# Mutations in a nanobody against a DUF1844 domain-containing protein

The nanobody covers a mostly helical surface of its target, a DUF1844 domain-containing protein from the Terrabacteria group. Alanine, leucine and valine side chains form a hydrophobic strip there, flanked by polar and charged residues.

Target sequence: MTMADNEPQEPHEQLADTVELLRWIIGVLGGSAWQNLGLIPNPATKKVARNLDDARLAIDAAASLIEHLKPRVDETERRELDTLLANLRLNFVEQQAKSEQPG

Starting nanobody sequence: DVQLVESGGGLVQPGGSLRLSCAASGFTLSDQASGWFRQAPGKEREFIGAIASKTGKEYYEVSEKGRFTISRDNSKNTLYLQMNSLRPEDTAVYYCAAALRTRDGMYEAYWGQGTLVTVSS

Computed backbone of the complex, before any changes:
């Protein structure tokens, strides 16, 4: 059971290392990007709204943190991080195209 | 099964041209935004640009305007990247990706396996 000493039993009771902190912040920025893309509701207002400037900011910030995280994780997680960024960037293009169409 | 397959990579001299293809199966490419990425040796994966689903509007992140053109042929369910005036710094593995809507209403990106482009004298 030597590996059990390194597994969190309750996430809030375990000492978070910086790698875990990066994962959490990237997740928060990803959620913010999805909200600002207008693809999920804002948890406070329960409404969906686009803010493409804020979406771009969240995506770019997440990308920067992902650059720091990728050398410290395995190949599977690196692919997942690439996939997250691609998903956000492709959906940004879709939402930008919709916002540029005359009403 | 969802699949994206890139082709058209190879060795090309500086100043040359290549057209990359990304054949999609298991979904309709025009129902989703799709685009091209590349990864040079020792570098992070770089977004090149994408084409929007319904409008077909093209967007480019790379500042090398006029050298690269993204297009889509809906009858062949295929995405293209036309690369002109190639330079040694364009050497990379080129990937296509599409954002796919899951049954839960979320989006996931799906990748091809990549095709190598080498620009060398």
């Amino acid at each position: 059971m030597t590996m059990a000493d390194n597994e969190p039993q309750e996430p809030h009771e375990q000492l978070a290392d910086t790698v875990e902190l990066l994962r959490w912040i990237i997740g928060v920025l990803g959620g913010s990007a999805w909200q600002n893309l207008g693809l999920i509701p804002n948890p406070a207002t329960k409404k969906v709204a686009r803010n493409l400037d804020d979406a771009r900011l969240a995506i770019d910030a997440a990308a920067s943190l992902i650059e720091h995280l990728k050398p410290r994780v395995d190949e599977t997680e690196r692919r997942e991080l690439d996939t997250l960024l691609a998903n956000l960037r492709l959906n940004f293009v879709e939402q930008q195209a919709k916002s540029e169409q005359p009403g | 099964d969802v699949q994206l397959v890139e082709s058209g990579g190879g060795l090309v001299q500086p100043g040359g041209s290549l057209r990359l293809s990304c054949a999609a199966s298991g979904f309709t490419l025009s129902d989703q935004a799709s685009g091209w990425f590349r990864q040079a040796p020792g570098k992070e994966r770089e977004f090149i640009g994408a084409i929007a689903s319904k409008t077909g509007k093209e967007y480019y992140e790379v500042s090398e305007k006029g050298r690269f053109t993204i297009s889509r042929d809906n009858s062949k369910n295929t995405l293209y990247l036309q690369m002109n005036s190639l330079r040694p710094e364009d050497t990379a593995v080129y990937y296509c990706a599409a954002a796919l809507r899951t049954r839960d209403g979320m989006y996931e990106a799906y990748w091809g396996q990549g095709t190598l482009v080498t620009v060398s004298s």

All structures and changes in binding described here are computed, and none has been confirmed by measurement. Residues are numbered sequentially along each chain, not by an antibody scheme. Each step mutates the running best, which is initially the starting nanobody.

## Step 1: Gly35 to Leu

The binder bearing Gly35 to Leu is predicted to engage the target far less tightly than the running best does. Gly35, in CDR1, only grazes target Leu90, and the leucine variant cannot be placed reliably on the target. There is probably too little room for the added side chain. Glycine stays.

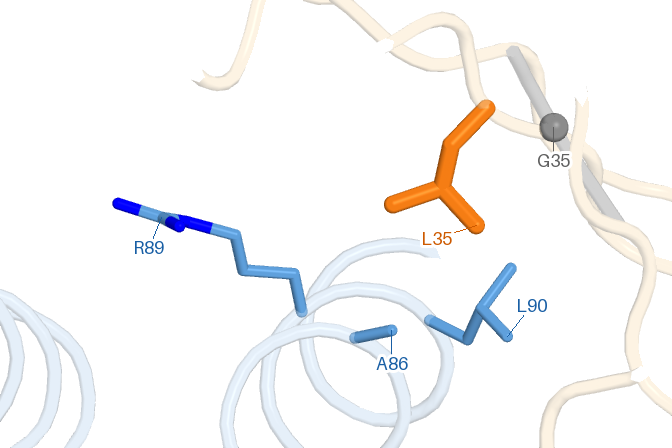
Gly35 to Leu near target Ala86, Arg89 and Leu90, with the old residue gray, the new one orange and the target's residues blue. Only one of the repeated predictions is pictured each time, with dashes for its possible hydrogen bonds; only those that persist from model to model count as bonds in the text.

## Step 2: Thr55 to Ser

With Thr55 to Ser introduced, predicted affinity holds about steady. Thr55 in CDR2 rests against target Gln101, whereas serine, a methyl group smaller, only brushes target Ala97 and Gln101. The lost packing seems to matter little, and the running best is unchanged.

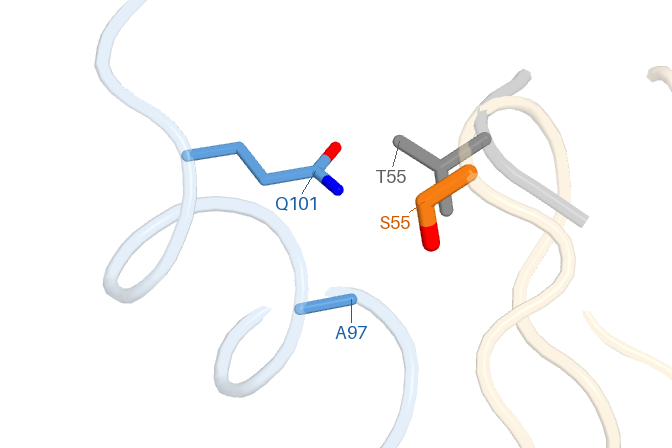
Thr55 to Ser beside target Ala97 and Gln101.

## Step 3: Ala109 to Asn

The predicted effect of Ala109 to Asn is to weaken binding. This CDR3 alanine lies against target Ala86 and Asn87, while asparagine meets target Thr83 instead. Binder Lys57 gains packing against target Glu100, but the larger, polar residue at 109 appears to fit its site less well. Alanine is retained.

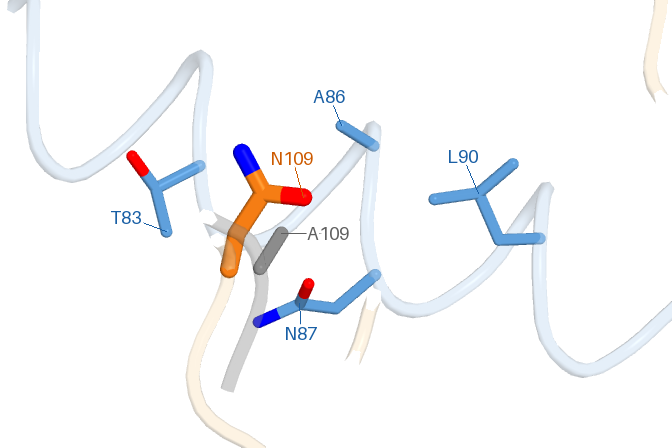
Ala109 to Asn with target Thr83, Ala86, Asn87 and Leu90.

## Step 4: Ser53 to Tyr

Ser53 to Tyr within CDR2 is predicted to disfavor binding. Serine makes both a backbone and a side-chain hydrogen bond to target Glu94. Tyrosine keeps the backbone bond but trades the other for packing, probably a poor exchange beside a carboxylate. The mutation is dropped.

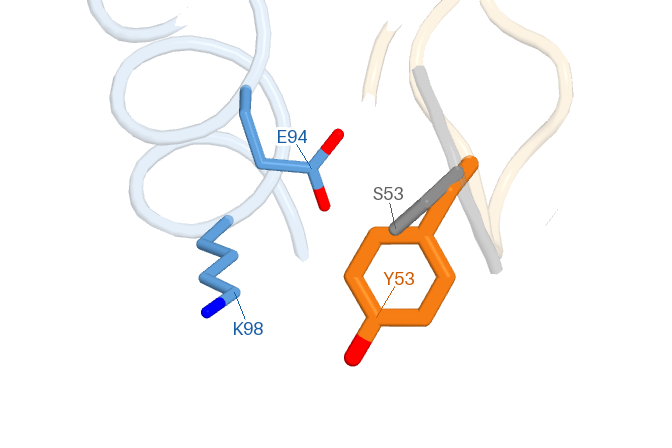
Ser53 to Tyr beside target Glu94 and Lys98.

## Step 5: Gly35 to Lys and Tyr59 to Gln

Gly35 to Lys with Tyr59 to Gln produces far looser predicted binding than the running best. Beforehand, Gly35 lightly touches target Leu90, and Tyr59 in CDR2 covers target Val93 and Gln96. The variant has no dependable bound arrangement and is discarded. A charge crowded against the hydrophobic strip, the loss of the aromatic ring, or both could be responsible.

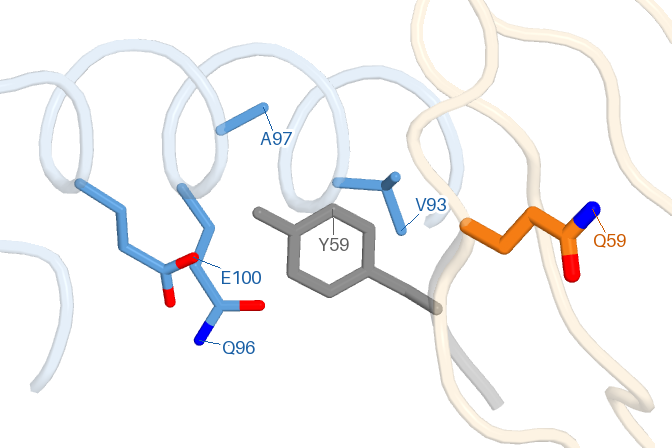
Tyr59 to Gln, laid onto the earlier design's pose, with target Val93, Gln96, Ala97 and Glu100.

## Step 6: Ala50 to Tyr

The binder bearing Ala50 to Tyr is expected to engage the target much less tightly than the running best. The methyl group of Ala50 in CDR2 already reaches target Val93, so a phenol ring plausibly overfills the space. No convincing complex emerges, and alanine stays.

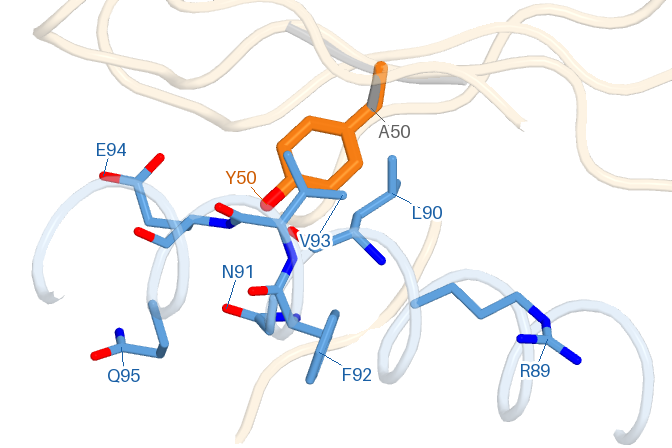
Ala50 to Tyr, laid onto the earlier design's pose, with target residues Arg89 through Gln95.

## Step 7: Ala33 to Ile and Gly35 to Arg

With Ala33 to Ile and Gly35 to Arg introduced, computed affinity falls sharply. Both original CDR1 residues face target Leu90, alanine closely and glycine marginally. The variant's position on the target is uncertain, and it is set aside. Crowding at position 35 would fit the earlier results, although the effect of isoleucine cannot be separated from that of arginine.

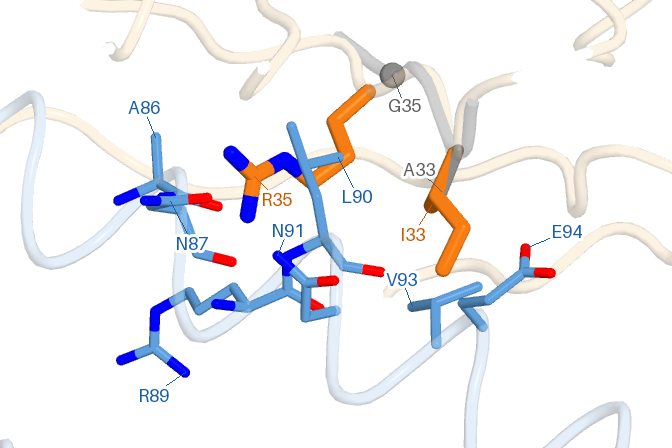
Ala33 to Ile and Gly35 to Arg, laid onto the earlier design's pose, near target Ala86, Leu90, Val93 and Glu94.

## Step 8: Ala50 to Leu

What Ala50 to Leu does to modelled binding is weaken it greatly. Alanine sits against target Val93, but with leucine no reliable binding geometry is found. Leucine suits a hydrophobic partner chemically, so size is the likelier obstacle. The running best stands.

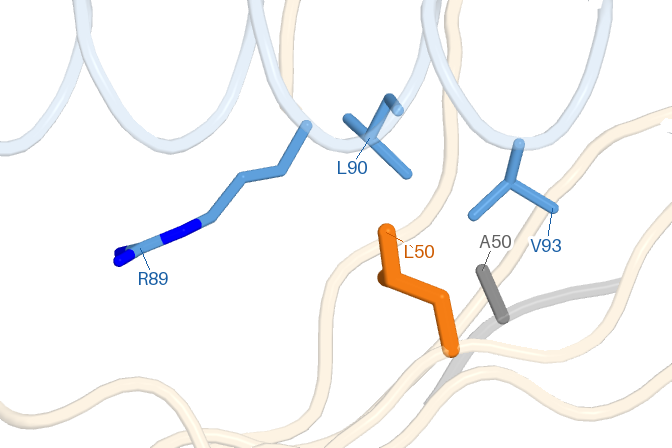
Ala50 to Leu with target Arg89, Leu90 and Val93.

## Step 9: Lys54 to Arg

Lys54 to Arg within CDR2 is predicted to favor binding. Lysine only skims target Glu94, whereas arginine forms a hydrogen bond to Gln101, in a loop of the target. The charge is unchanged, so the guanidinium group's reach and additional donors may explain the gain. This variant becomes the running best.

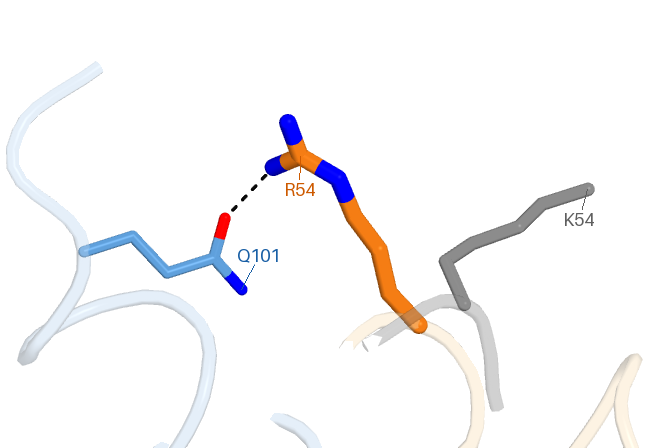
Lys54 to Arg beside target Gln101.

## Step 10: Ala50 to Phe

Ala50 to Phe, compared with the running best, produces far looser computed binding. Alanine's fit against target Val93 gives way to a complex too uncertain to interpret. As with tyrosine and leucine, excess bulk is the probable cause, and alanine is kept.

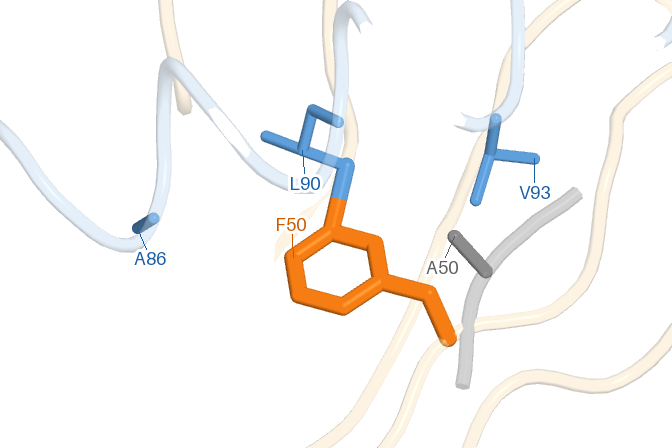
Ala50 to Phe with target Ala86, Leu90 and Val93.

## Step 11: Ala52 to Lys

The binder bearing Ala52 to Lys is predicted to hold the target far less tightly than the running best does. Ala52 in CDR2 makes glancing contact with target Val93, Glu94 and Ala97. Lysine might in principle pair with the glutamate, but the variant finds no clear placement, suggesting that the long, charged chain does not fit. It is not carried forward.

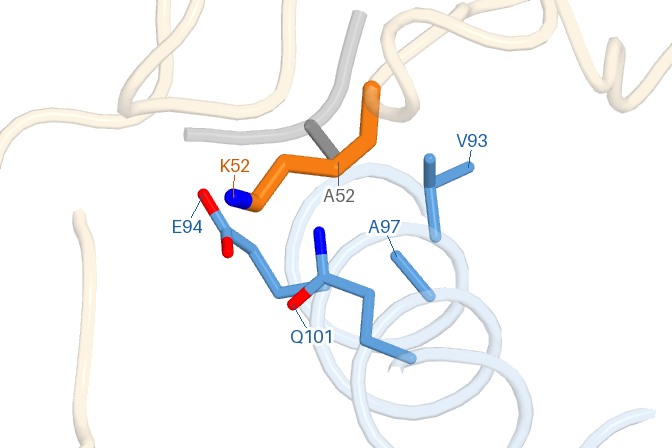
Ala52 to Lys with target Val93, Glu94, Ala97 and Gln101.

## Step 12: Ser53 to Tyr and Thr55 to Met

With Ser53 to Tyr and Thr55 to Met introduced, predicted affinity drops steeply. Serine hydrogen-bonds to target Glu94 and threonine leans on target Gln101, while their replacements cannot be located with confidence. Tyrosine alone is unfavorable in step 4, but that design lacks binder Arg54, so the larger loss cannot be assigned firmly to methionine. Neither mutation is kept.

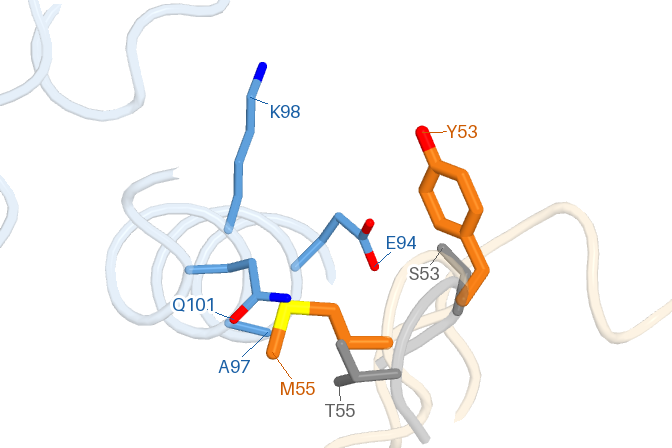
Ser53 to Tyr and Thr55 to Met with target Glu94, Ala97, Lys98 and Gln101.

## Step 13: Tyr59 to Phe

The expected effect of Tyr59 to Phe is to weaken binding. In the running best, tyrosine hydrogen-bonds to target Arg56 and lies against target Phe92, Val93 and Gln96. Phenylalanine keeps only the valine and glutamine contacts. The hydroxyl appears to supply a polar anchor and may also position the ring, so tyrosine stays.

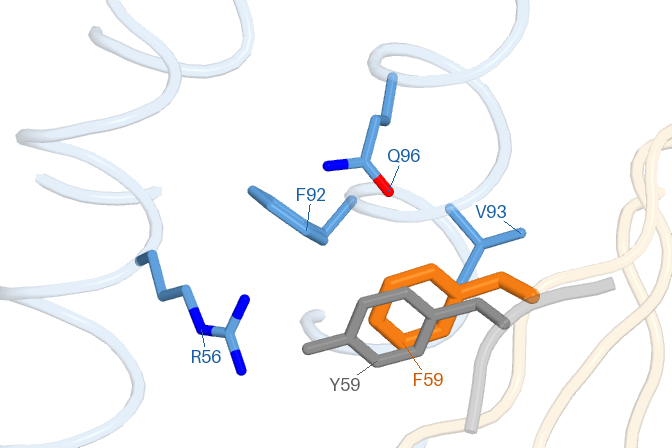
Tyr59 to Phe with target Arg56, Phe92, Val93 and Gln96.

## Step 14: Glu108 to Lys

Glu108 to Lys within CDR3 is computed to favor binding. Either residue makes only faint contact with target Asn87, so direct contacts do not explain the result. Nearby, binder Met106 gains packing against target Ile40, which may reflect a shift in the loop. Lys108 joins Arg54 in the running best.

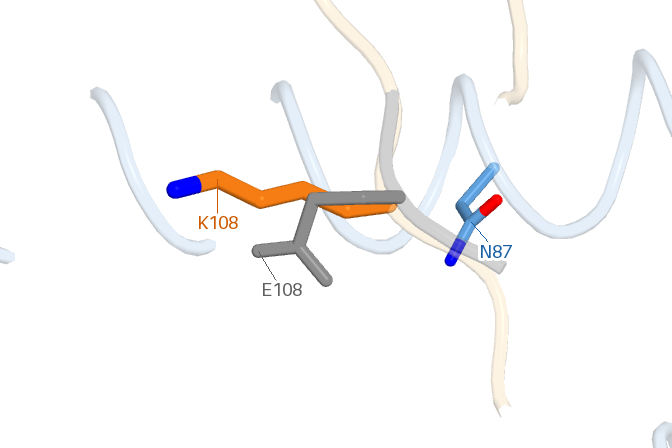
Glu108 to Lys beside target Asn87.

## Step 15: Ala50 to Leu

Ala50 to Leu, now in the binder carrying Arg54 and Lys108, produces far looser predicted binding than the running best. Replacing the methyl group that meets target Val93 again leaves no trustworthy complex. The apparent size limit persists in this background, and the mutation is dropped.

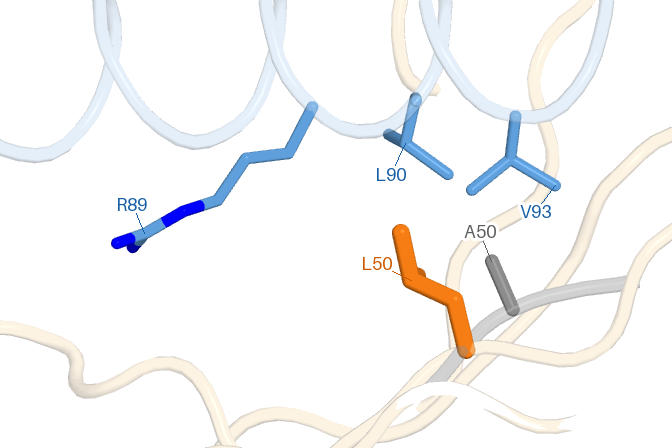
Ala50 to Leu near target Arg89, Leu90 and Val93.

## Step 16: Ala99 to Val

The binder bearing Ala99 to Val is predicted to engage the target about as tightly as the running best does. Valine preserves this CDR3 position's packing against target Leu90 and also reaches target Asn87. The site seems to accept a little more bulk without benefiting from it, and alanine remains.

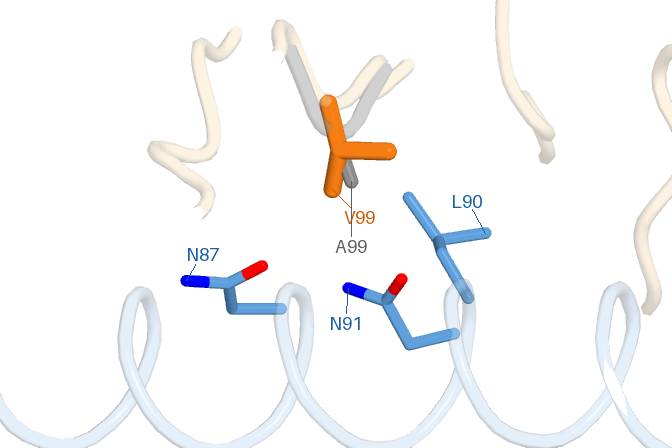
Ala99 to Val with target Asn87, Leu90 and Asn91.

## Step 17: Ala33 to Val and Arg54 to Tyr

With Ala33 to Val and Arg54 to Tyr introduced, predicted affinity rises. Alanine meets only target Leu90, while valine extends to target Val93 and Glu94 as well. Arg54 no longer holds a consistent target contact in the running best, and tyrosine makes none either.

Elsewhere, binder Phe37 gains contact with target Leu90, binder Met106 loses target Ile40, and binder Glu44 approaches the like charge of target Asp82. Fuller coverage of the hydrophobic strip is a plausible explanation, but neither mutation is tested alone. Both are carried forward.

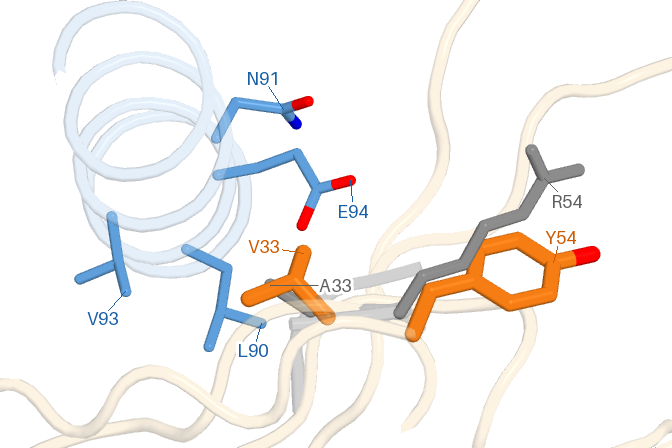
Ala33 to Val and Arg54 to Tyr with target Leu90, Asn91, Val93 and Glu94.

## Step 18: Ala98 to Gly

What Ala98 to Gly does to predicted binding is weaken it severely. Both residues, at the base of CDR3, scarcely reach target Leu90. Binder Tyr54 gains packing against target Gln101, and binder Tyr59 loses target Phe92. These shifts do not readily account for so large a loss; glycine may instead loosen the loop's support. Alanine is retained.

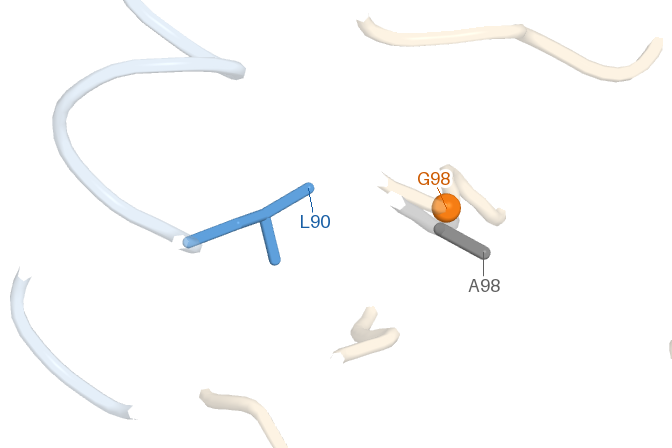
Ala98 to Gly beside target Leu90.

## Ala33 to Val, Lys54 to Tyr and Glu108 to Lys combined

The overall best is the variant from step 17, which differs from the start by Ala33 to Val, Lys54 to Tyr and Glu108 to Lys. Its predicted binding is far better than that of the starting nanobody, and its interface is modelled with confidence.

Final sequence: DVQLVESGGGLVQPGGSLRLSCAASGFTLSDQVSGWFRQAPGKEREFIGAIASYTGKEYYEVSEKGRFTISRDNSKNTLYLQMNSLRPEDTAVYYCAAALRTRDGMYKAYWGQGTLVTVSS

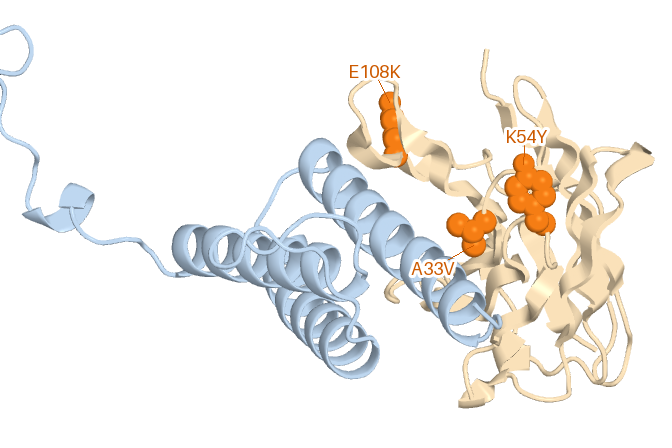
The whole final complex, with the target pale blue, the binder pale orange and the side chains that differ from the start as orange spheres.

## What this target wants from a binder

The predictions favor compact side chains over the hydrophobic strip at target Ala86, Leu90 and Val93. In the binder, these are glycine at 35, alanine at 50, 52 and 109, and alanine or valine at 99. Valine at 33 is favored together with tyrosine at 54.

Aromatic residues extend this core. Binder Phe37 and Phe47 lie on the strip, binder Tyr107 covers target Trp34, Leu39 and Asn91, and binder Trp111 covers target Asp82, Thr83 and Ala86. These positions are not varied, so their value is inferred from contacts alone. The same holds for the salt bridges from binder Glu44, Lys57 and Glu61 to target Lys70, Glu100 and Arg56, respectively.

Along the polar flanks, the predictions favor well-placed hydroxyl groups: binder Ser53 for target Glu94, and binder Tyr59 for target Arg56. They also prefer lysine to glutamate at binder position 108 and accept threonine or serine at 55. They argue against large side chains at binder positions 35, 50 and 52, tyrosine at 53, asparagine at 109 and glycine at 98. A small residue that hardly touches this target does not necessarily mark a space to fill.